# Nanobody design against a Roadblock/LAMTOR2 domain

The target is a Roadblock/LAMTOR2 domain-containing protein from Candidatus Aquicultor secundus.

Target sequence: MRDKPGNEARYELPGDVNKLVLRNLARIADIQGVSTVWIFDNKANILSYFNRLKIDLEGVTSNIAMLDSWADRVETSLDSENIKLVYIKFEKLLLFVAPITEDKALGIISSVNAPVGQIFWYLDRHVPRLQKIFAA

Starting nanobody (numbered sequentially along the chain): EVQLQESGGGLVQAGGSLRLSCAASGSIVSEYPIGWYRQAPGKQREVVAVIFPSGRTNYVDSVKGRFTISRDNAKNTVYLQMNSLKPEDTAVYYCNVLLYIAGAEGEWGKGTLVTVSS

Folding the sequences together gives this model.
Amino acid sequence: MRDKPGNEARYELPGDVNKLVLRNLARIADIQGVSTVWIFDNKANILSYFNRLKIDLEGVTSNIAMLDSWADRVETSLDSENIKLVYIKFEKLLLFVAPITEDKALGIISSVNAPVGQIFWYLDRHVPRLQKIFAA
Amino acid sequence: EVQLQESGGGLVQAGGSLRLSCAASGSIVSEYPIGWYRQAPGKQREVVAVIFPSGRTNYVDSVKGRFTISRDNAKNTVYLQMNSLKPEDTAVYYCNVLLYIAGAEGEWGKGTLVTVSS
């Protein structure tokens, strides 16, 4: 199905919903120091991505999906609290995970020197937009 | 459908310059991060320069100061100006987007060959 007559390079733009998702990710990817932006579901399927790291993004996503199970346990322990953001600082990288819907989340990986406050501001702006896109 | 077409490669002596062009249809150049990649014989394809929708650019260390990525949004074209070329810059050069829907990644074009003679 992906092979077409003529053997010319083809780049097919995604449909309107996918285009809106990619535009939101492009703005986050444009933040200095951000190396990876992706959307995934609670089964660890990657839906869309920008990734400049030489990493196993599927493996990272599977491990993060297990974090969602931990998040549910924490929420239960804190009696009705809802996690809005998981932020993990490693020695050289930052990881951000923000739930979008019950089954989808936004991931960001950046250098430790990235402007964290700007990333938080963008999450506050872009997560609601992604929520509306996926609700449609 | 959107096409990305590379051009401008050729044979050049070390120390010389070339300018590559990546022509696209539609508004893809202004909306997505676009990268130039290269692949030398027997090596993996690598990104060498990226231009983001804001106009911000990024380069790998081996080409900083020698290569400049730029764009003309009115022409839907991204350029790679390559100066002070070295034999190790010899490769097929490709342009492509860096932002994808999983399972719907585009195909690579034929690229444009750059050969730098010593």

The structures and binding effects described here may be plausible, but all are computed and none is measured.

## CDR1 and CDR3

Problem 1. Binder I28, in CDR1, only grazes target L13. Does I28L favour binding or disfavour it?

Solution. It strongly disfavours predicted binding, and the mutant has no reliable pose. So faint a contact cannot explain this; isoleucine may help shape the loop. The starting design remains the template, the best design so far, from which each mutant is made.

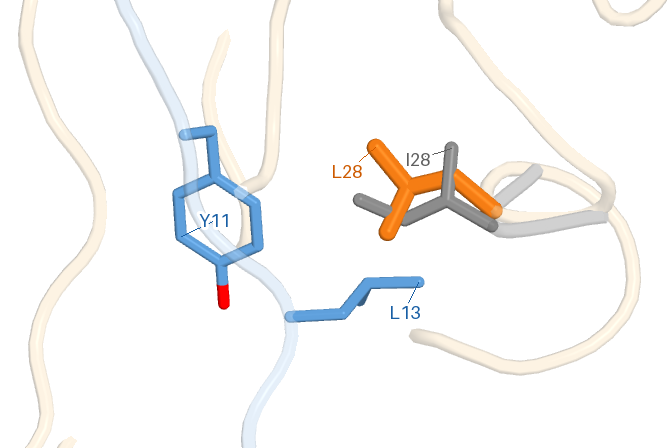
I28L on the template's pose near target Y11 and L13, with the old side chain gray, the new one orange and target residues blue. Throughout, dashed lines are the polar contacts of just the one model drawn; the text goes by what most predictions agree on, which may be fewer bonds.

Problem 2. Binder G103, in CDR3, has no lasting target contact. What would you expect from G103S?

Solution. Expect much weaker binding. The mutant cannot be placed with confidence, perhaps because the loop needs backbone angles that glycine adopts most easily.

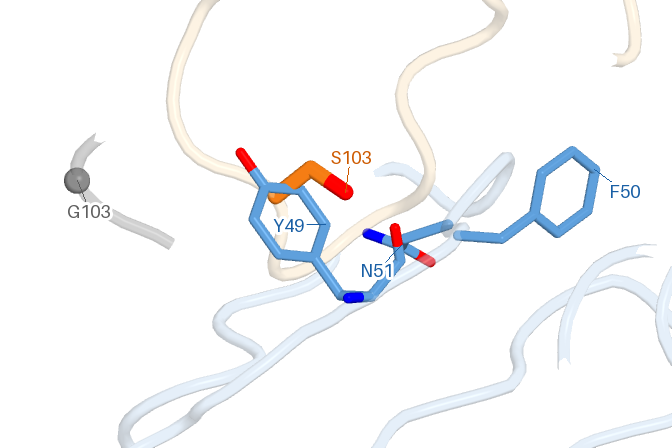
G103S on the template's pose, with target Y49, F50 and N51.

Problem 3. Binder Y100 lies against target Y49, and their backbones share a hydrogen bond. Y100N: good idea or bad idea?

Solution. Bad idea: predicted binding drops sharply, and the pose becomes uncertain. Asparagine could make the same backbone bond, so the missing aromatic ring is the likelier cause.

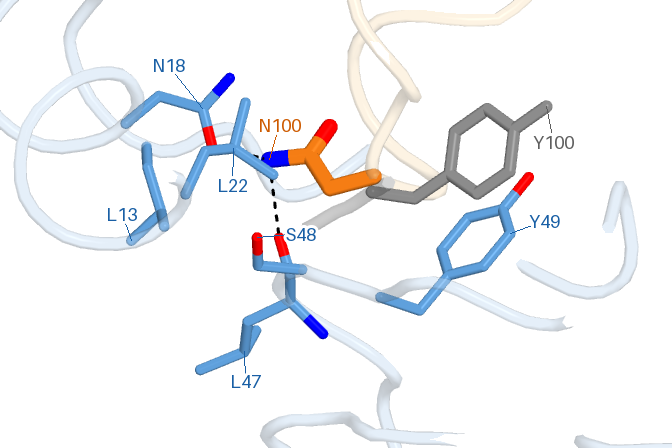
Y100N among target residues including L22, S48 and Y49.

Problem 4. Binder L99 nestles among target L22, L25, A26 and F50. Its neighbour Y100 meets target Y49, while I101 touches target P14, N18 and L22. If the binder carried L99I, Y100W and I101V, would binding get stronger?

Solution. No, it is predicted to weaken greatly, leaving no dependable pose. A larger ring between two β-branched residues may fit poorly, but no single mutation can be blamed.

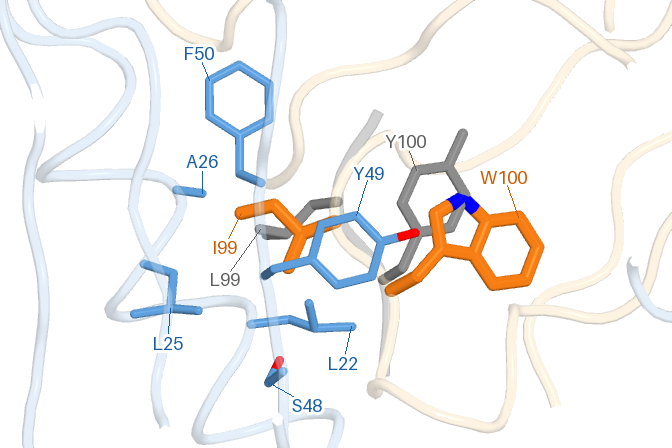
Y100W and L99I with target L22, L25, A26, S48, Y49 and F50.

Problem 5. Binder A102 touches target I46, L47 and Y49, pairing backbones with L47. Does A102G favour binding or disfavour it?

Solution. It heavily disfavours modelled binding, and no clear pose emerges. Losing the methyl group probably removes nonpolar contact and loosens the paired backbone.

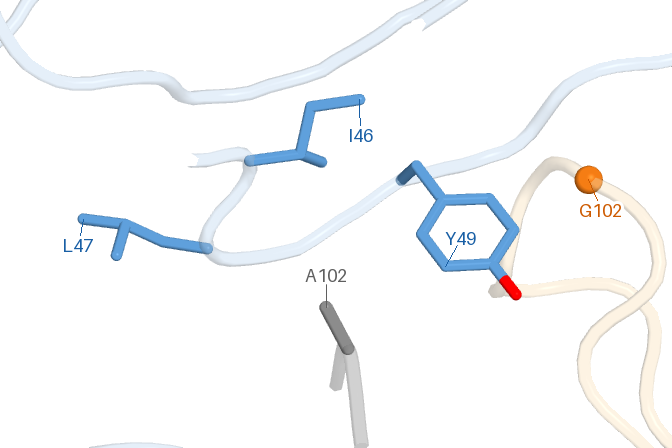
A102G on the template's pose, with target I46, L47 and Y49.

Problem 6. Binder L99 occupies the nonpolar patch of target L22, L25, A26 and F50. What would you expect from L99Y?

Solution. Expect far weaker binding, with no trustworthy pose. Tyrosine's ring and polar hydroxyl are probably too much for this space.

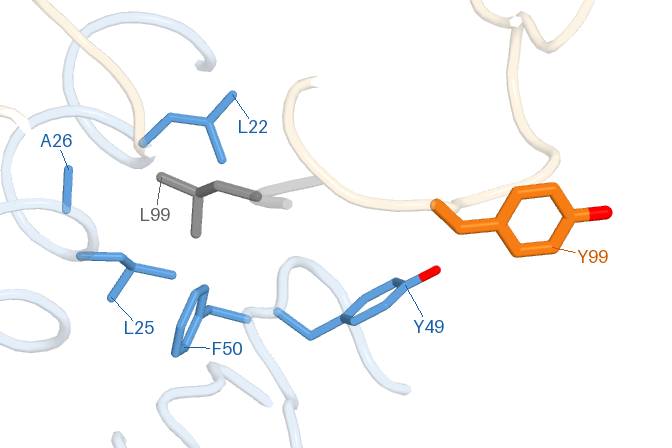
L99Y on the template's pose, with target L22, L25, A26, Y49 and F50.

## Across the three loops

Problem 7. Binder Y32 rests on target L22, binder P53 brushes target A26 and D30, and binder Y100 pairs with target Y49. Y32F, P53N and Y100M together: good idea or bad idea?

Solution. Bad idea: computed binding falls steeply, and the placement is unreliable. Losing the ring at position 100 may contribute, as with Y100N, though the three effects cannot be separated.

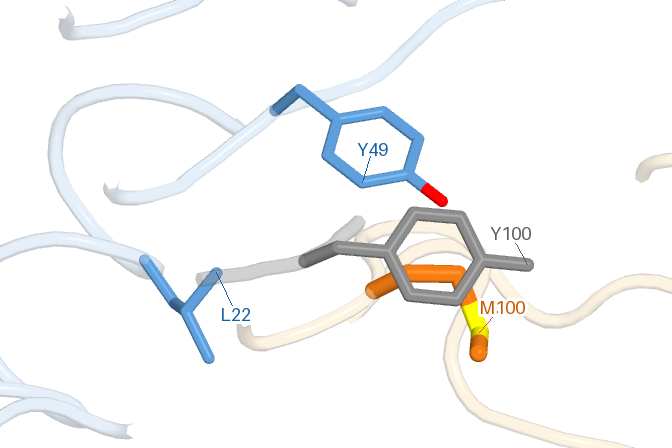
Y100M with target L22 and Y49.

Problem 8. Binder I28 makes only glancing contact with target L13. If the binder carried I28M, would binding get stronger?

Solution. No, predicted binding is far weaker, with no convincing pose. Both leucine and methionine lack isoleucine's β-branch, which suggests that shape matters here more than hydrophobicity alone.

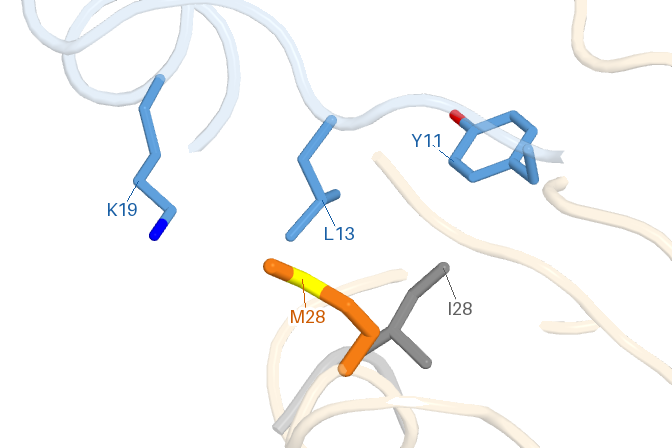
I28M on the template's pose, with target Y11, L13 and K19.

Problem 9. Binder S54, in CDR2, hydrogen-bonds to target D30 through both backbone and side chain. Does S54F favour binding or disfavour it?

Solution. It disfavours predicted binding severely and leaves the pose in doubt. Phenylalanine removes the hydroxyl and probably crowds the charged carboxylate with a nonpolar ring.

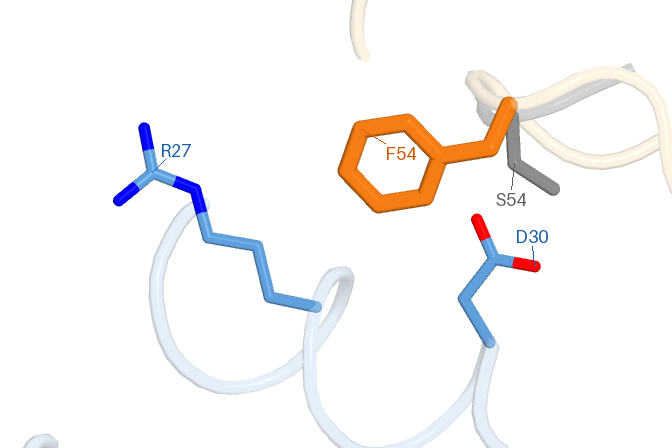
S54F on the template's pose, with target R27 and D30.

Problem 10. Binder P33, F52 and L99 all touch target F50. F52 also meets target A29 and D30, and L99 meets target L22, L25 and A26. What would you expect from P33I, F52Y and L99V together?

Solution. Expect stronger binding; this mutant replaces the starting design as the template. Binder I33 reaches target A26 as well as F50, binder Y52 keeps target D30 and F50, and V99 retains all of leucine's partners.

The pose shifts: binder G26 gains a backbone hydrogen bond to target K19, and binder E31 and Y32 settle against target R23. Binder V2 leaves target Y11 and L13, and binder V97 also leaves Y11. The redistributed bulk may fit the target's helix better, but no mutation earns the credit alone.

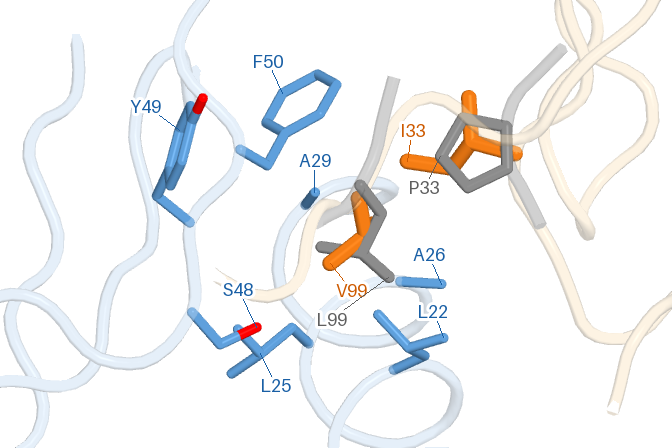
L99V and P33I among target residues including L22, L25, A26 and F50.

## The rim of the interface

Problem 11. Binder N58, in CDR2, has no steady partner on the target. N58E: good idea or bad idea?

Solution. Good idea: predicted affinity rises, and the template takes on N58E. The glutamate forms a salt bridge with target R52, probably because it offers both extra reach and the opposite charge.

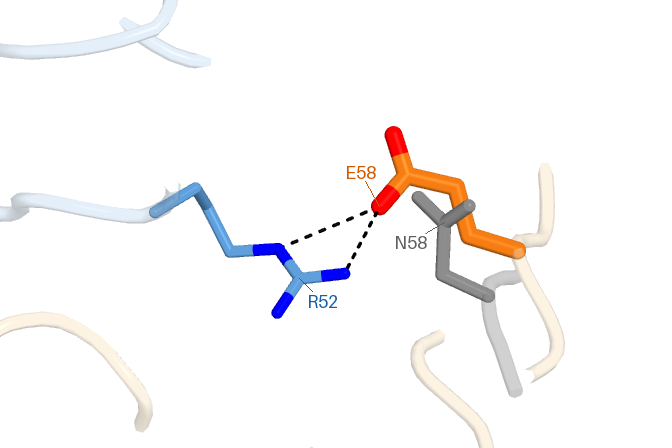
N58E with target R52.

Problem 12. Binder G103 still makes no consistent target contact. If this template carried G103S, would binding get stronger?

Solution. No, it is predicted to weaken. The serine touches target E12, but binder Y52 loses target F50. Hydrogen bonds also vanish between binder R56 and the target A29 backbone, and between binder E105 and target Y49. Replacing glycine may distort CDR3 and disturb the wider fit.

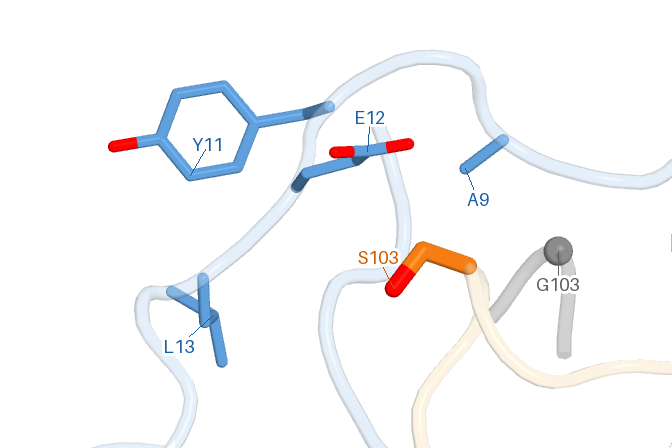
G103S with target A9, Y11, E12 and L13.

Problem 13. The backbone of binder G26, in CDR1, hydrogen-bonds to target K19. Does G26D favour binding or disfavour it?

Solution. Neither, it seems: predicted binding is about the same, and the template keeps glycine. Aspartate preserves the backbone bond but forms no salt bridge with the lysine, which may be why its charge adds nothing.

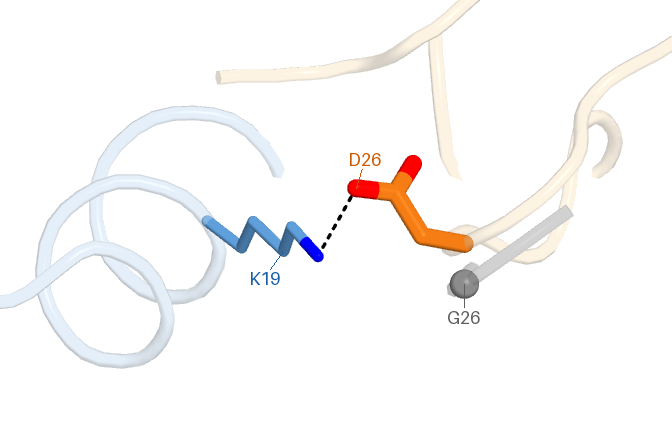
G26D with target K19.

Problem 14. Binder Y32, in CDR1, leans on target L22 and R23. What would you expect from Y32L?

Solution. Expect stronger binding; Y32L joins the template. Leucine has no steady target contact, while binder R56 comes to rest against target Q32. The contacts do not readily explain the gain, though a smaller side chain may let the loops settle better.

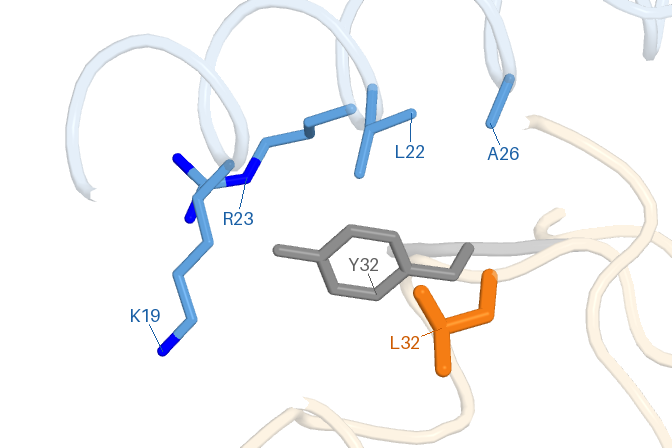
Y32L with target K19, L22, R23 and A26.

## CDR2, CDR3 and the target strand

Problem 15. Binder R56 forms a salt bridge with target D30, hydrogen-bonds to the target A29 and D30 backbones, and both touches and hydrogen-bonds to target Q32. Binder L98 meets target F50, while binder G103 has no stable partner. R56Y, L98F and G103L together: good idea or bad idea?

Solution. Bad idea: modelled binding drops greatly, with no credible pose. Losing arginine's polar network or glycine's flexibility could be responsible, and the bulkier F98 may contribute.

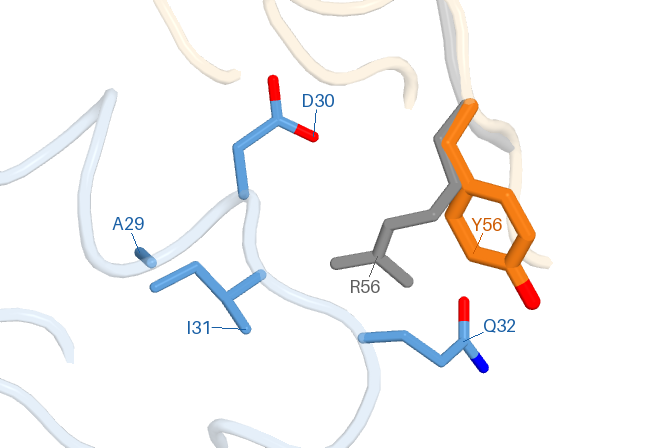
R56Y on the template's pose, with target A29, D30, I31 and Q32.

Problem 16. Binder E105 lies against target Y49 and hydrogen-bonds to it. If the binder carried E105P, would binding get stronger?

Solution. No, predicted binding weakens. Proline merely skims target K4, and although binder I101 gains target V21, binder R56 no longer rests against target Q32. The lost Y49 contacts and a stiffer backbone are plausible causes.

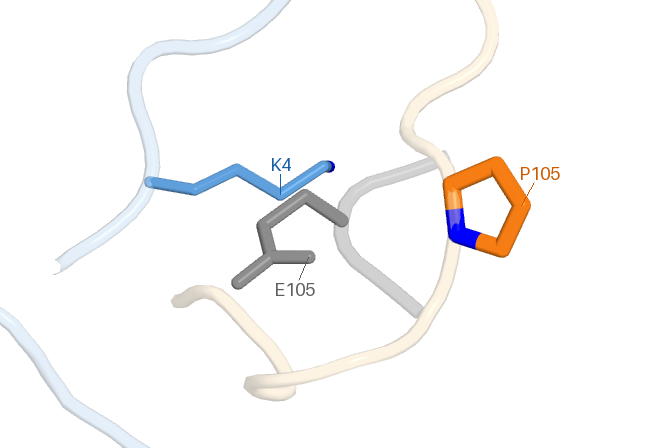
E105P with target K4, the template laid onto the mutant's pose.

Problem 17. Binder I101 touches target N18 and L22. Does I101S favour binding or disfavour it?

Solution. Neither, apparently: computed binding holds roughly steady, and the template keeps isoleucine. Serine hydrogen-bonds to target N18, while binder Y100 loses its backbone bond to target S48. The new polar contact may offset this and the lost packing.

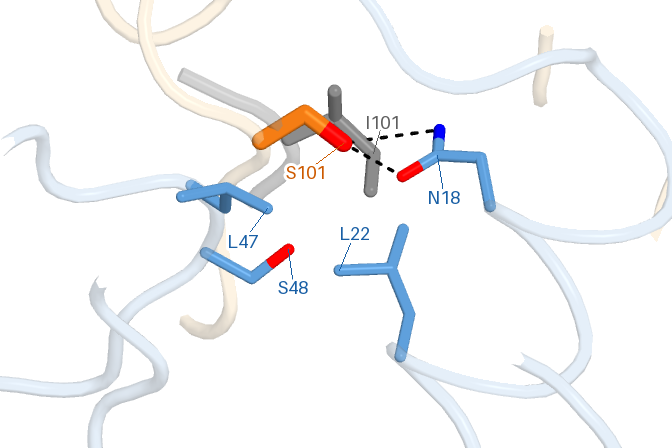
I101S with target N18, L22, L47 and S48.

## What this target wants from a binder

The best design is mutant 14, carrying Y32L, P33I, F52Y, N58E and L99V. It is predicted to bind far better than the starting nanobody.

Final sequence: EVQLQESGGGLVQAGGSLRLSCAASGSIVSELIIGWYRQAPGKQREVVAVIYPSGRTEYVDSVKGRFTISRDNAKNTVYLQMNSLKPEDTAVYYCNVLVYIAGAEGEWGKGTLVTVSS

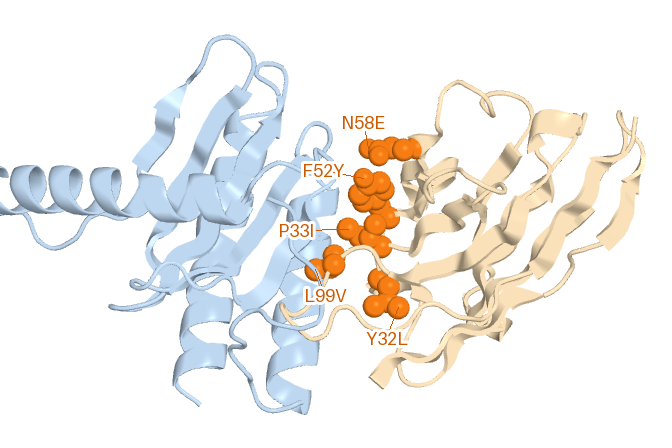
The final complex, with the target pale blue, the binder pale orange and side chains that differ from the start as orange spheres.

The predictions favour a nonpolar centre, with binder I33, Y52, L98 and V99 gathered around target F50 and V99 also covering target L22, L25 and A26. Position 99 suits a modest aliphatic side chain, although the gain from I33, Y52 and V99 is seen only as a set. Along the target strand, the models prefer tyrosine at binder position 100 and alanine at 102, pairing backbones with target Y49 and L47, supported by binder E105's hydrogen bond to Y49.

Around that centre they favour matched polar partners: binder S54 and R56 at target D30, and binder E58 at target R52. Binder E31 also pairs with target R23, though no mutant tests it. Binder position 32 does better with leucine than tyrosine, while G26D and I101S are tolerated.

The predictions argue against large rings at binder positions 54 and 99, asparagine at 100, glycine at 102 and proline at 105. They also favour keeping binder I28 and G103, which hardly contact the target but may hold their loops in shape.